An arginine sits at the middle of this binding site, on a helix it shares with two more arginines, a lysine, a glutamate and a valine. Nearby runs a loop with a leucine between two glycines. The target is an alanine acetyltransferase from Bacillaceae, and the binder is an antibody Fv. All structures and binding effects described here are computed predictions, not measurements.

Target sequence: MFTHRIDSATYMKLLEPQDSDKLYQLIDSSREHLRQWLPWVDQNTTVEHSRQFIQHTLDQFASNNGFTAGIWYQGALAGVIGFHKIDWSNRSTSLGYWLGEEYTGLGLMQKAVSKSLDYAFLELRLNRVEIRSAIGNVRSRRIPEKLNFTHEGTIRQAEKLVYGYVNHNVYGMLLEEWEAKENSKTNDDETNG

Starting Fv: VH: QVQLQESGPGLVKPSETLSLTCTVSGGSISNYYWSWVRQPPGKGLEWIGYIFNSNDPVYNPSLKSRLTISVDMSKSQFSLTLSSATAADTAVYYCARLDDEDEILYIAYWGQGTLVTVSS VL: DIVMTQSPLSLPVTPGEPASISCRSSQSLEKFGEHKYLAWYLQKPGQSPQLLIYLGSNRASGVPDRFSGSGSGTDFTLKISRVEAEDVGVYYCMQSFHEPFTFGQGTRLEIK

The predicted pose of the binder on its target:
Amino acid sequence: MFTHRIDSATYMKLLEPQDSDKLYQLIDSSREHLRQWLPWVDQNTTVEHSRQFIQHTLDQFASNNGFTAGIWYQGALAGVIGFHKIDWSNRSTSLGYWLGEEYTGLGLMQKAVSKSLDYAFLELRLNRVEIRSAIGNVRSRRIPEKLNFTHEGTIRQAEKLVYGYVNHNVYGMLLEEWEAKENSKTNDDETNG
Amino acid sequence: QVQLQESGPGLVKPSETLSLTCTVSGGSISNYYWSWVRQPPGKGLEWIGYIFNSNDPVYNPSLKSRLTISVDMSKSQFSLTLSSATAADTAVYYCARLDDEDEILYIAYWGQGTLVTVSS
Amino acid sequence: DIVMTQSPLSLPVTPGEPASISCRSSQSLEKFGEHKYLAWYLQKPGQSPQLLIYLGSNRASGVPDRFSGSGSGTDFTLKISRVEAEDVGVYYCMQSFHEPFTFGQGTRLEIK
């Protein structure tokens, strides 16, 4: 997936090495906001760290084992979304995402996740997409909840953050459920006045 | 059309818990933001908090230590409790549905309001 | 907390004439030149508040086109092009840019 238009102001595009400065600037300007839930931010302190991250995600993409895209809003890098590794034998993956602080509250991530599900289910023909979110990360949890993921359980002390261990909720979406939701949207559009 | 109706005791003694329920009809309770707002008699409006689904509350910091908002999906109801009530909590309490456009929230529907008086 | 300041607080108007209500916030309610976290409500005597305007300028369903919202940054205005008797009540602006959501003090519109 190289570029997917979400709306007139927003698109998703695979991160490339030339994006390293913009990615670093987004992380650095949002560091206090991101640190609450993302333990890696304190280890990303130079543009070179961001360039190495992008290179790693491109190697992952070249190995058919996931991707990482930038979310671009009005021409600026607003956030990141991507699949962690892909289990091809079970046709399953997990989705990770974040937005820079000033780009929250605009509906960008819900749209980006929805497009990523279309890609996972319709183009990659996966059967399952998973999202894990810290229980206290209200903003991140709203995404799978609003998209009607199934809450499948809680993994205790799943992640160490700067202030201690946190539990993760596990949300799952299945191909069958996504197809039924898309068919329901079509029927609702045709029958709603 | 969605309709919201507040219910609960109209009189609460100081130091006791104020408790209200909002019954939602004419629409789904899932995947919406549900909120409480209050208005002391003759005064302006104060936002209390909201909840998205059954386990995602956001509270006004001024009330947070005393406040619980919860949702009962099976009854299509959401609730407010405010512990350690004082005379300052005397107000008309409104339940509300928040709608959003791209996460920009606004109060789309209001209940009829119910007066709660905190008095000995 | 974002402080919302309305003016005037009392607005006597002759029927058929225009009215204008100002709402000023202690910080910008706008993102990226277009996203406005501001709504207007009318509370008619003895009633619950009702939505008039959301996102700064969008009229809610059923609201007459004599009501319009405008503004940007920290300064927002509700205009009524021709006041009618049914417009009597208290008008509130509300911001949803940051929790806690906060309201202006209210503007009481009365017929002279």

Numbering is sequential along each chain. Antibody residues are marked VH or VL, and unmarked residues belong to the target. Each design is built on and compared with the best so far, called the reference.

## Design 1: VH Tyr50Leu/Ile104Val

VH Tyr50Leu/Ile104Val, in CDR-H2 and CDR-H3, is predicted to impair binding greatly. VH Tyr50 originally lies against Arg142 and hydrogen-bonds to it, while VH Ile104 only grazes Gly105. Leucine cannot make that bond, but the variant cannot be placed reliably, so the cause is uncertain.

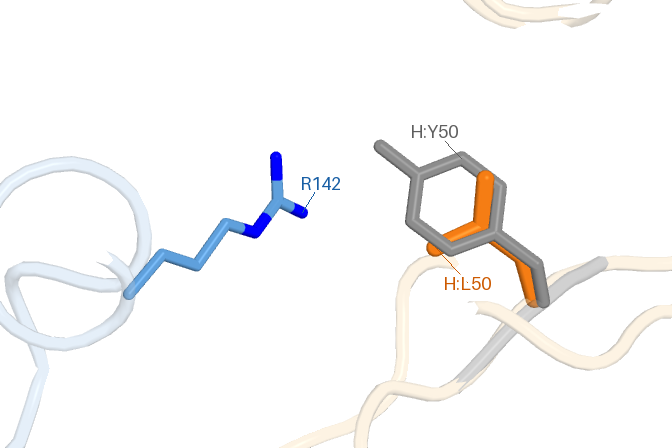
VH Tyr50Leu overlaid on the earlier pose near Arg142, with the old side chain gray, the new one orange and the target blue. In every panel, a dashed line is a polar contact in that particular model; the discussion ignores those that don't recur across predictions.

## Design 2: VL Phe32Val

With VL Phe32Val in CDR-L1, predicted affinity is higher, and this becomes the reference. Valine gives up Tyr73, keeps Glu102, Tyr103 and Leu106, and adds a backbone-to-backbone hydrogen bond with Glu102. The smaller side chain may let the loop settle differently, though the pose shifts and VH contacts change too.

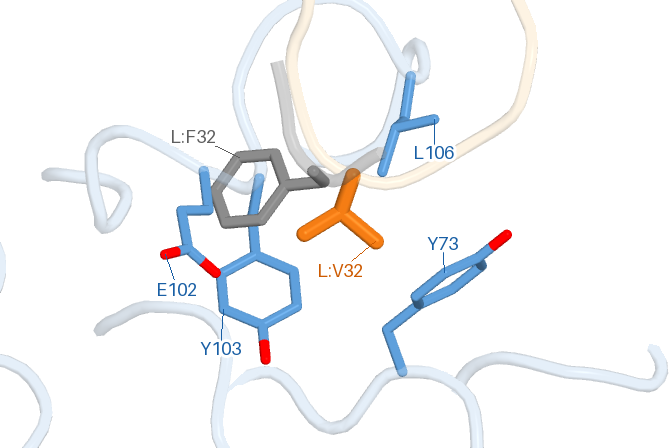
VL Phe32Val among Tyr73, Glu102, Tyr103 and Leu106, with the old binder overlaid on the new pose.

## Design 3: VH Phe52Leu

VH Phe52Leu in CDR-H2 leaves predicted binding essentially unchanged and is not kept. Both side chains rest against Glu145 and Lys146, suggesting that this contact does not require an aromatic ring.

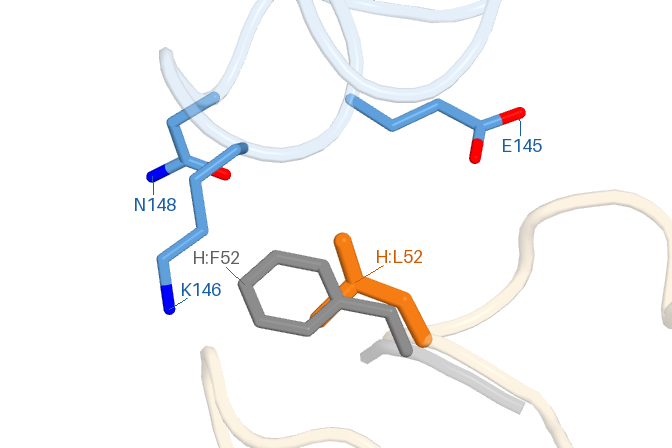
VH Phe52Leu beside Glu145, Lys146 and Asn148.

## Design 4: VH Val58Ser

VH Val58Ser, also in CDR-H2, is a much poorer predicted binder. The original valine meets Val138, a nonpolar pairing that small, polar serine would probably weaken. No dependable pose emerges to confirm this.

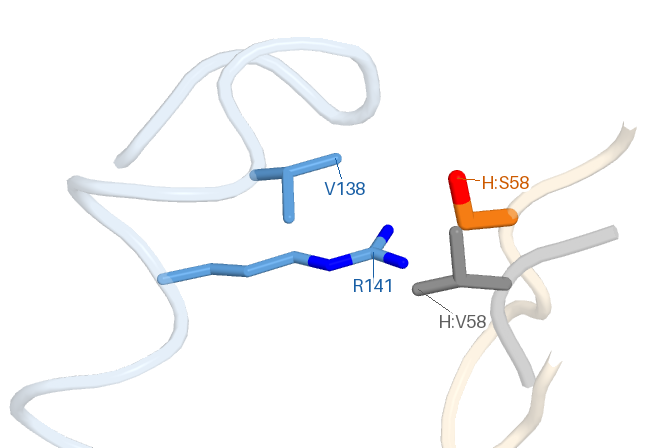
VH Val58Ser near Val138 and Arg141.

## Design 5: VH Leu105Asp/VL Val32Leu

The predicted effect of VH Leu105Asp/VL Val32Leu is positive, and both carry forward. In CDR-H3, aspartate turns simple packing against Arg142 into salt bridges with Arg139 and Arg142. VL Leu32 regains Tyr73 but loses the backbone bond to Glu102. Charge pairing, fuller nonpolar contact or both could be responsible.

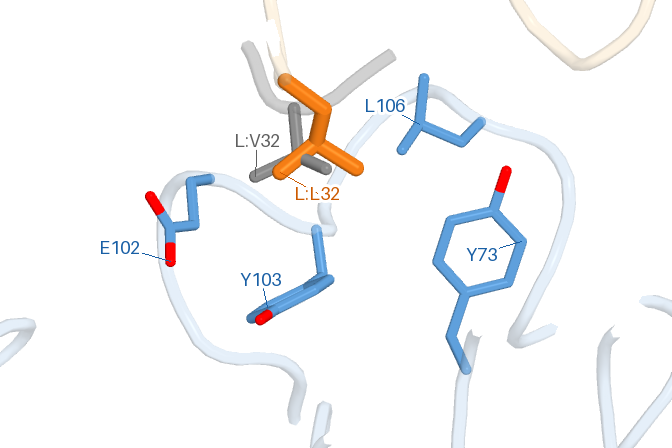
VL Val32Leu among Tyr73, Glu102, Tyr103 and Leu106.

## Design 6: VH Tyr50Thr/Asp100Glu

VH Tyr50Thr/Asp100Glu is far inferior by the score. Threonine loses the tyrosine's hydrogen bond to Arg142. In CDR-H3, the longer glutamate preserves the salt bridge to Lys146, but nearby VH Asp102 loses its backbone bond to Gly107. Either replacement could be at fault.

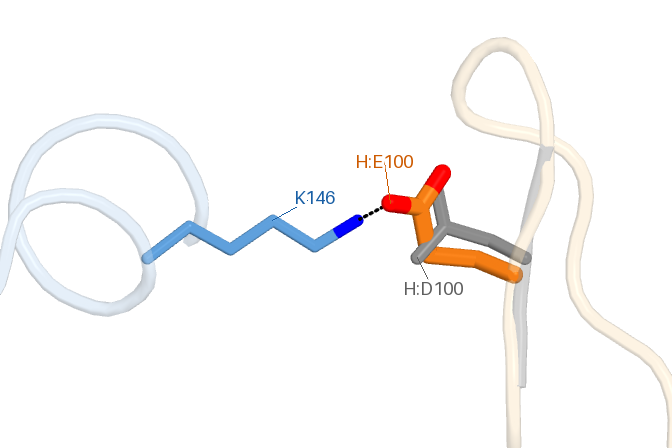
VH Asp100Glu next to Lys146.

## Design 7: VH Glu103Ser/VL Phe101His

For VH Glu103Ser/VL Phe101His, in CDR-H3 and CDR-L3, predicted affinity is lower. Serine still bonds to the Gly107 backbone, but Arg139 loses both its hydrogen bond to this position and its salt bridge to VH Asp105. Histidine drops the phenylalanine's faint contact with Arg139 too, so a looser hold on that arginine may be the cost.

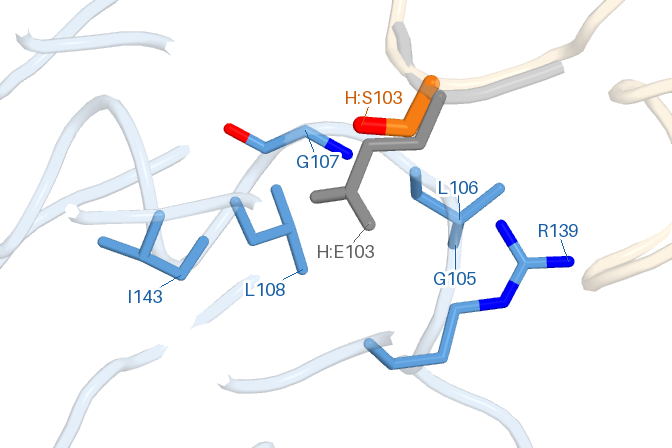
VH Glu103Ser with Gly105, Gly107, Arg139 and their neighbors.

## Design 8: VH Tyr50Ile/VL Tyr37Ser

VH Tyr50Ile/VL Tyr37Ser has a strongly negative predicted effect. Isoleucine hardly reaches Arg142, and serine, in CDR-L1, loses the hydrogen bond to the Gly105 backbone. Both side chains seem too short to stand in for tyrosine, though their effects cannot be separated.

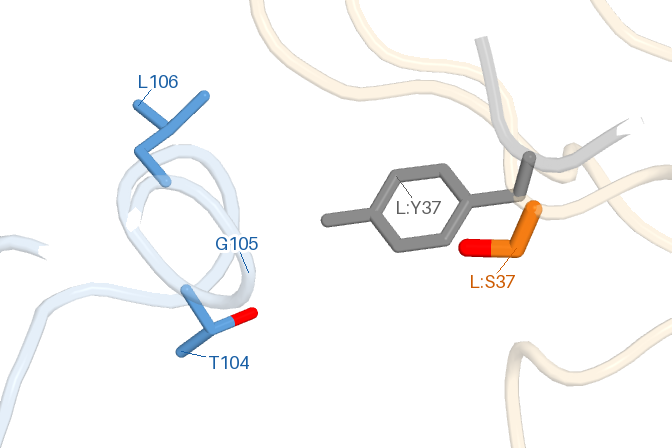
VL Tyr37Ser beside Thr104, Gly105 and Leu106.

## Design 9: VL Phe97Leu

VL Phe97Leu in CDR-L3 is about level by the score, so the reference stays. Phenylalanine has no lasting target contact, and leucine merely brushes Arg139. VH Glu103 loses its bond to Gly107 at no apparent net cost.

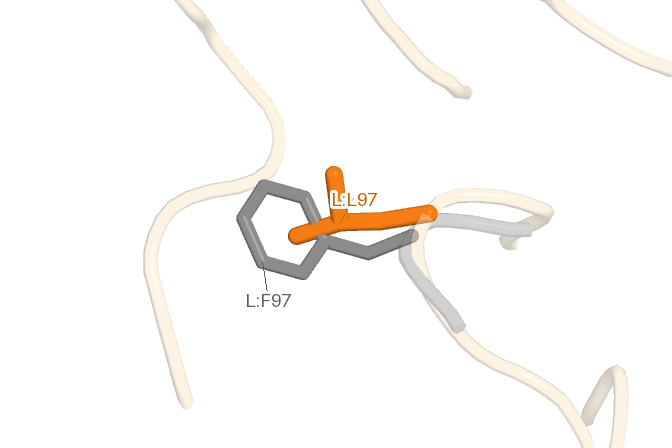
VL Phe97Leu, with no target residue close enough to draw.

## Design 10: VL Leu32Gly/Phe101Glu

VL Leu32Gly/Phe101Glu is predicted to impair binding. Glycine abandons the patch formed by Tyr73, Glu102, Tyr103 and Leu106, and glutamate finds no stable partner. CDR-H3 also loses its bonds to Gly107. Lost packing is a plausible cause, but glycine is not tested alone.

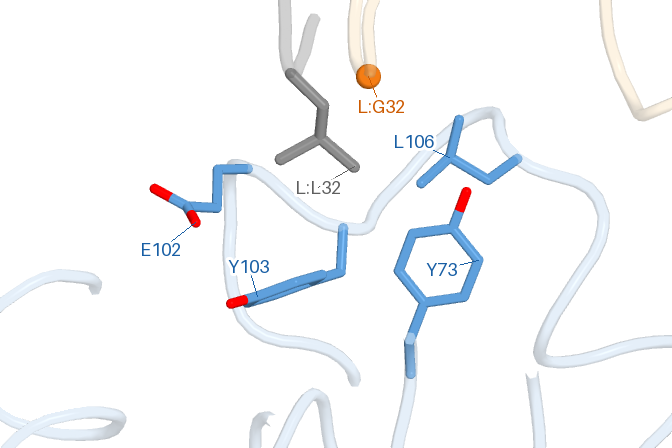
VL Leu32Gly with Tyr73, Glu102, Tyr103 and Leu106.

## Design 11: VL Phe97Leu/Glu99Leu

VL Phe97Leu/Glu99Leu, both in CDR-L3, is a better predicted binder and becomes the reference. VL Leu99 trades a salt bridge with Arg139 for light contact with Val138, while the VL Leu97 backbone bonds to Arg139. VH Asp100 now pairs with Arg142 and VH Glu103 with Arg139, as VH Tyr50 loses its bond to Arg142 and VH Asp105 its bridge to Arg139.

Since VL Phe97Leu alone is neutral, the gain appears to need VL Glu99Leu, perhaps because it frees the arginines to pair differently with CDR-H3.

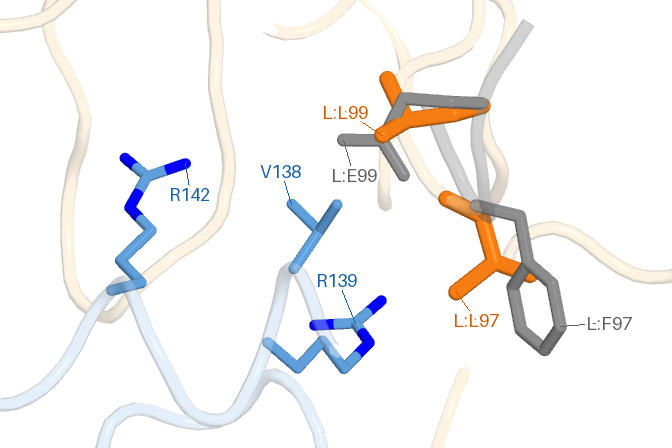
VL Phe97Leu/Glu99Leu near Val138, Arg139 and Arg142.

## Design 12: VH Phe52Thr/VL Lys31Arg

With VH Phe52Thr/VL Lys31Arg, predicted affinity is much lower. Threonine still touches Glu145. In CDR-L1, arginine keeps a bond to the Thr104 backbone, switches from Glu101 to Glu102, leaves Leu106 and approaches Arg139. Repulsion between the arginines may contribute, as may the lost contact between VH Val58 and Val138.

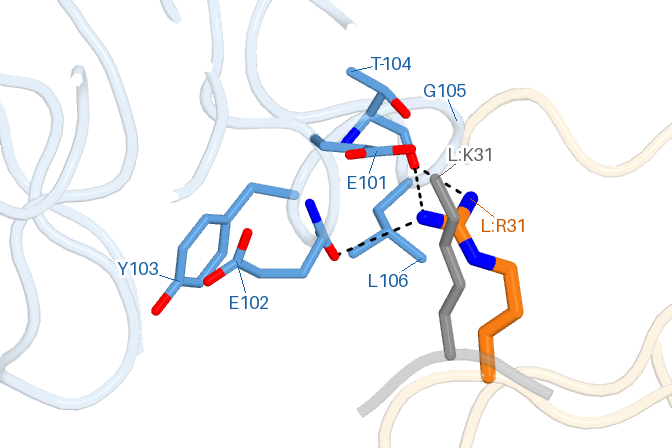
VL Lys31Arg along the stretch from Glu101 to Leu106.

## Design 13: VH Phe52Leu/VL Tyr37Phe

VH Phe52Leu/VL Tyr37Phe is superior by the score, and both join the reference. Leucine contacts Lys146 as well as Glu145. Lacking the hydroxyl, VL Phe37 exchanges a hydrogen bond to Gly105 for packing against Gly105 and Leu106. VH Phe52Leu is neutral in design 3, which points to the VL replacement, although that test uses an earlier reference.

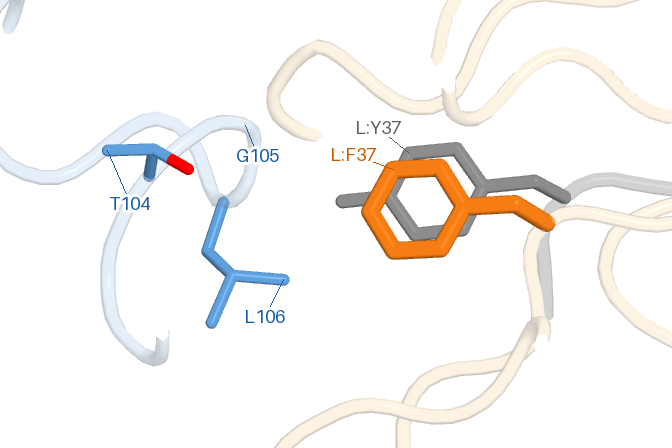
VL Tyr37Phe beside Thr104, Gly105 and Leu106.

## Design 14: VH Tyr32Arg/Leu52Asp

The predicted effect of VH Tyr32Arg/Leu52Asp is sharply negative. VH Tyr32, in CDR-H1, has no consistent contact to lose, whereas aspartate would replace nonpolar packing with a negative charge near Glu145. Without a trustworthy pose, that explanation remains tentative.

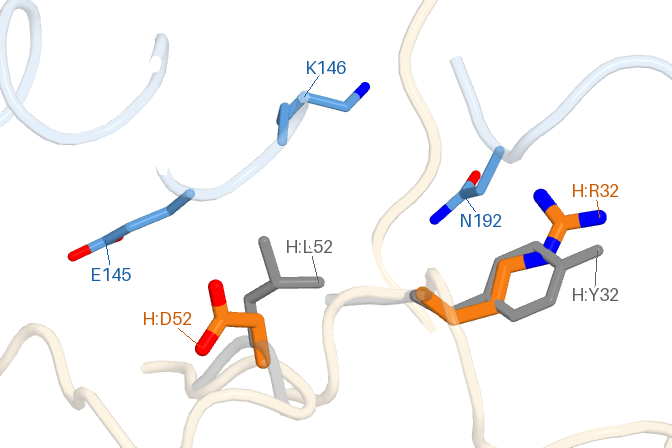
VH Tyr32Arg/Leu52Asp overlaid on the earlier pose, with Glu145, Lys146 and Asn192.

## Design 15: VH Pro57Arg

VH Pro57Arg in CDR-H2 is predicted to impair binding severely. Proline only skims Arg141, while the new residue's backbone bonds to it. However, VH Asp56 swaps its own backbone bond to Arg141 for a salt bridge and sits near like-charged Glu145, and VH Leu52 and VH Asn55 lose packing. Proline probably helps hold this loop in shape.

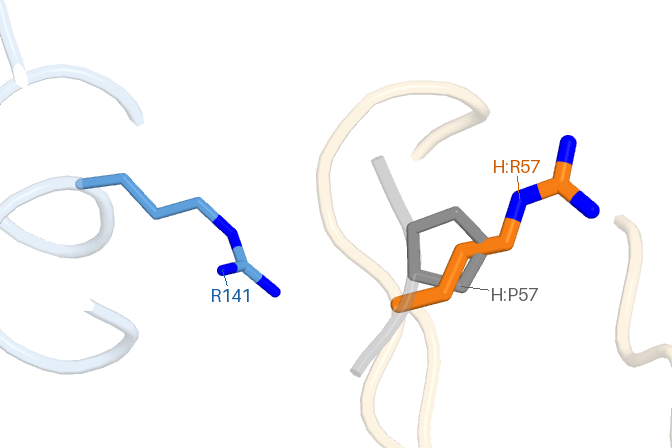
VH Pro57Arg next to Arg141.

## Design 16: VH Tyr33Asn/VL Leu97Arg

VH Tyr33Asn/VL Leu97Arg makes a poorer predicted binder. In CDR-H1, tyrosine lies against Arg142 and Lys146, which asparagine scarcely reaches. VL Arg97 loses the backbone bond to Arg139 and brings positive charge toward a basic surface. Either could explain the decline.

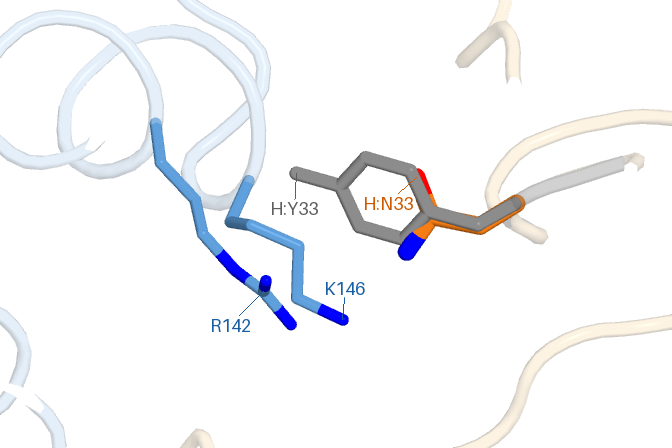
VH Tyr33Asn beside Arg142 and Lys146.

## What this target wants

Design 13 is the best overall and a far better predicted binder than the start. It carries VH Phe52Leu/Leu105Asp and VL Phe32Leu/Tyr37Phe/Phe97Leu/Glu99Leu, and its interface is modelled with confidence.

Final Fv: VH: QVQLQESGPGLVKPSETLSLTCTVSGGSISNYYWSWVRQPPGKGLEWIGYILNSNDPVYNPSLKSRLTISVDMSKSQFSLTLSSATAADTAVYYCARLDDEDEIDYIAYWGQGTLVTVSS VL: DIVMTQSPLSLPVTPGEPASISCRSSQSLEKLGEHKFLAWYLQKPGQSPQLLIYLGSNRASGVPDRFSGSGSGTDFTLKISRVEAEDVGVYYCMQSLHLPFTFGQGTRLEIK

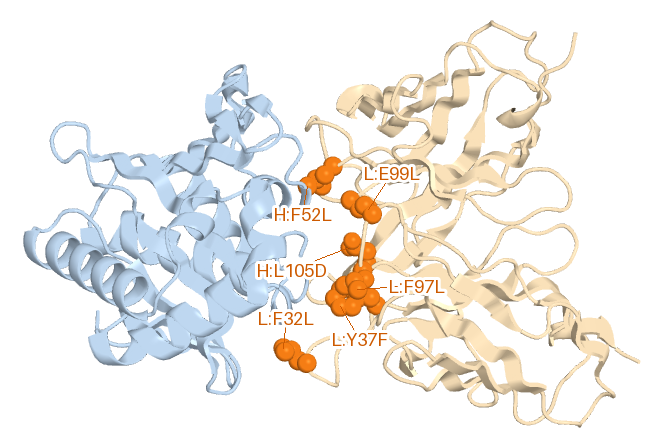
The final complex, with the target pale blue, the binder pale orange and side chains that differ from the start as orange spheres.

The predictions favor an acidic CDR-H3 facing the target's positive charges: VH Asp100 with Arg142 and Lys146, VH Asp102 with Lys111, VH Glu103 with Arg139, and VH Asp105 with Arg142.

Around it, they favor nonpolar and aromatic side chains. VL Leu32 and VL Phe37 cover the Leu106 region, VH Val58 and VL Leu99 meet Val138, and VH Tyr33 and VH Leu52 lie along the helix. VL Lys31 adds hydrogen bonds to Glu101 and Thr104.

They disfavor serine in place of VH Val58, and every design that introduces an arginine or strips away the VL Leu32 side chain fares worse. VH Pro57 and VH Tyr50 also look worth keeping. All designs that replace this tyrosine fall far behind, although each carries a second replacement and the final contacts do not explain its value.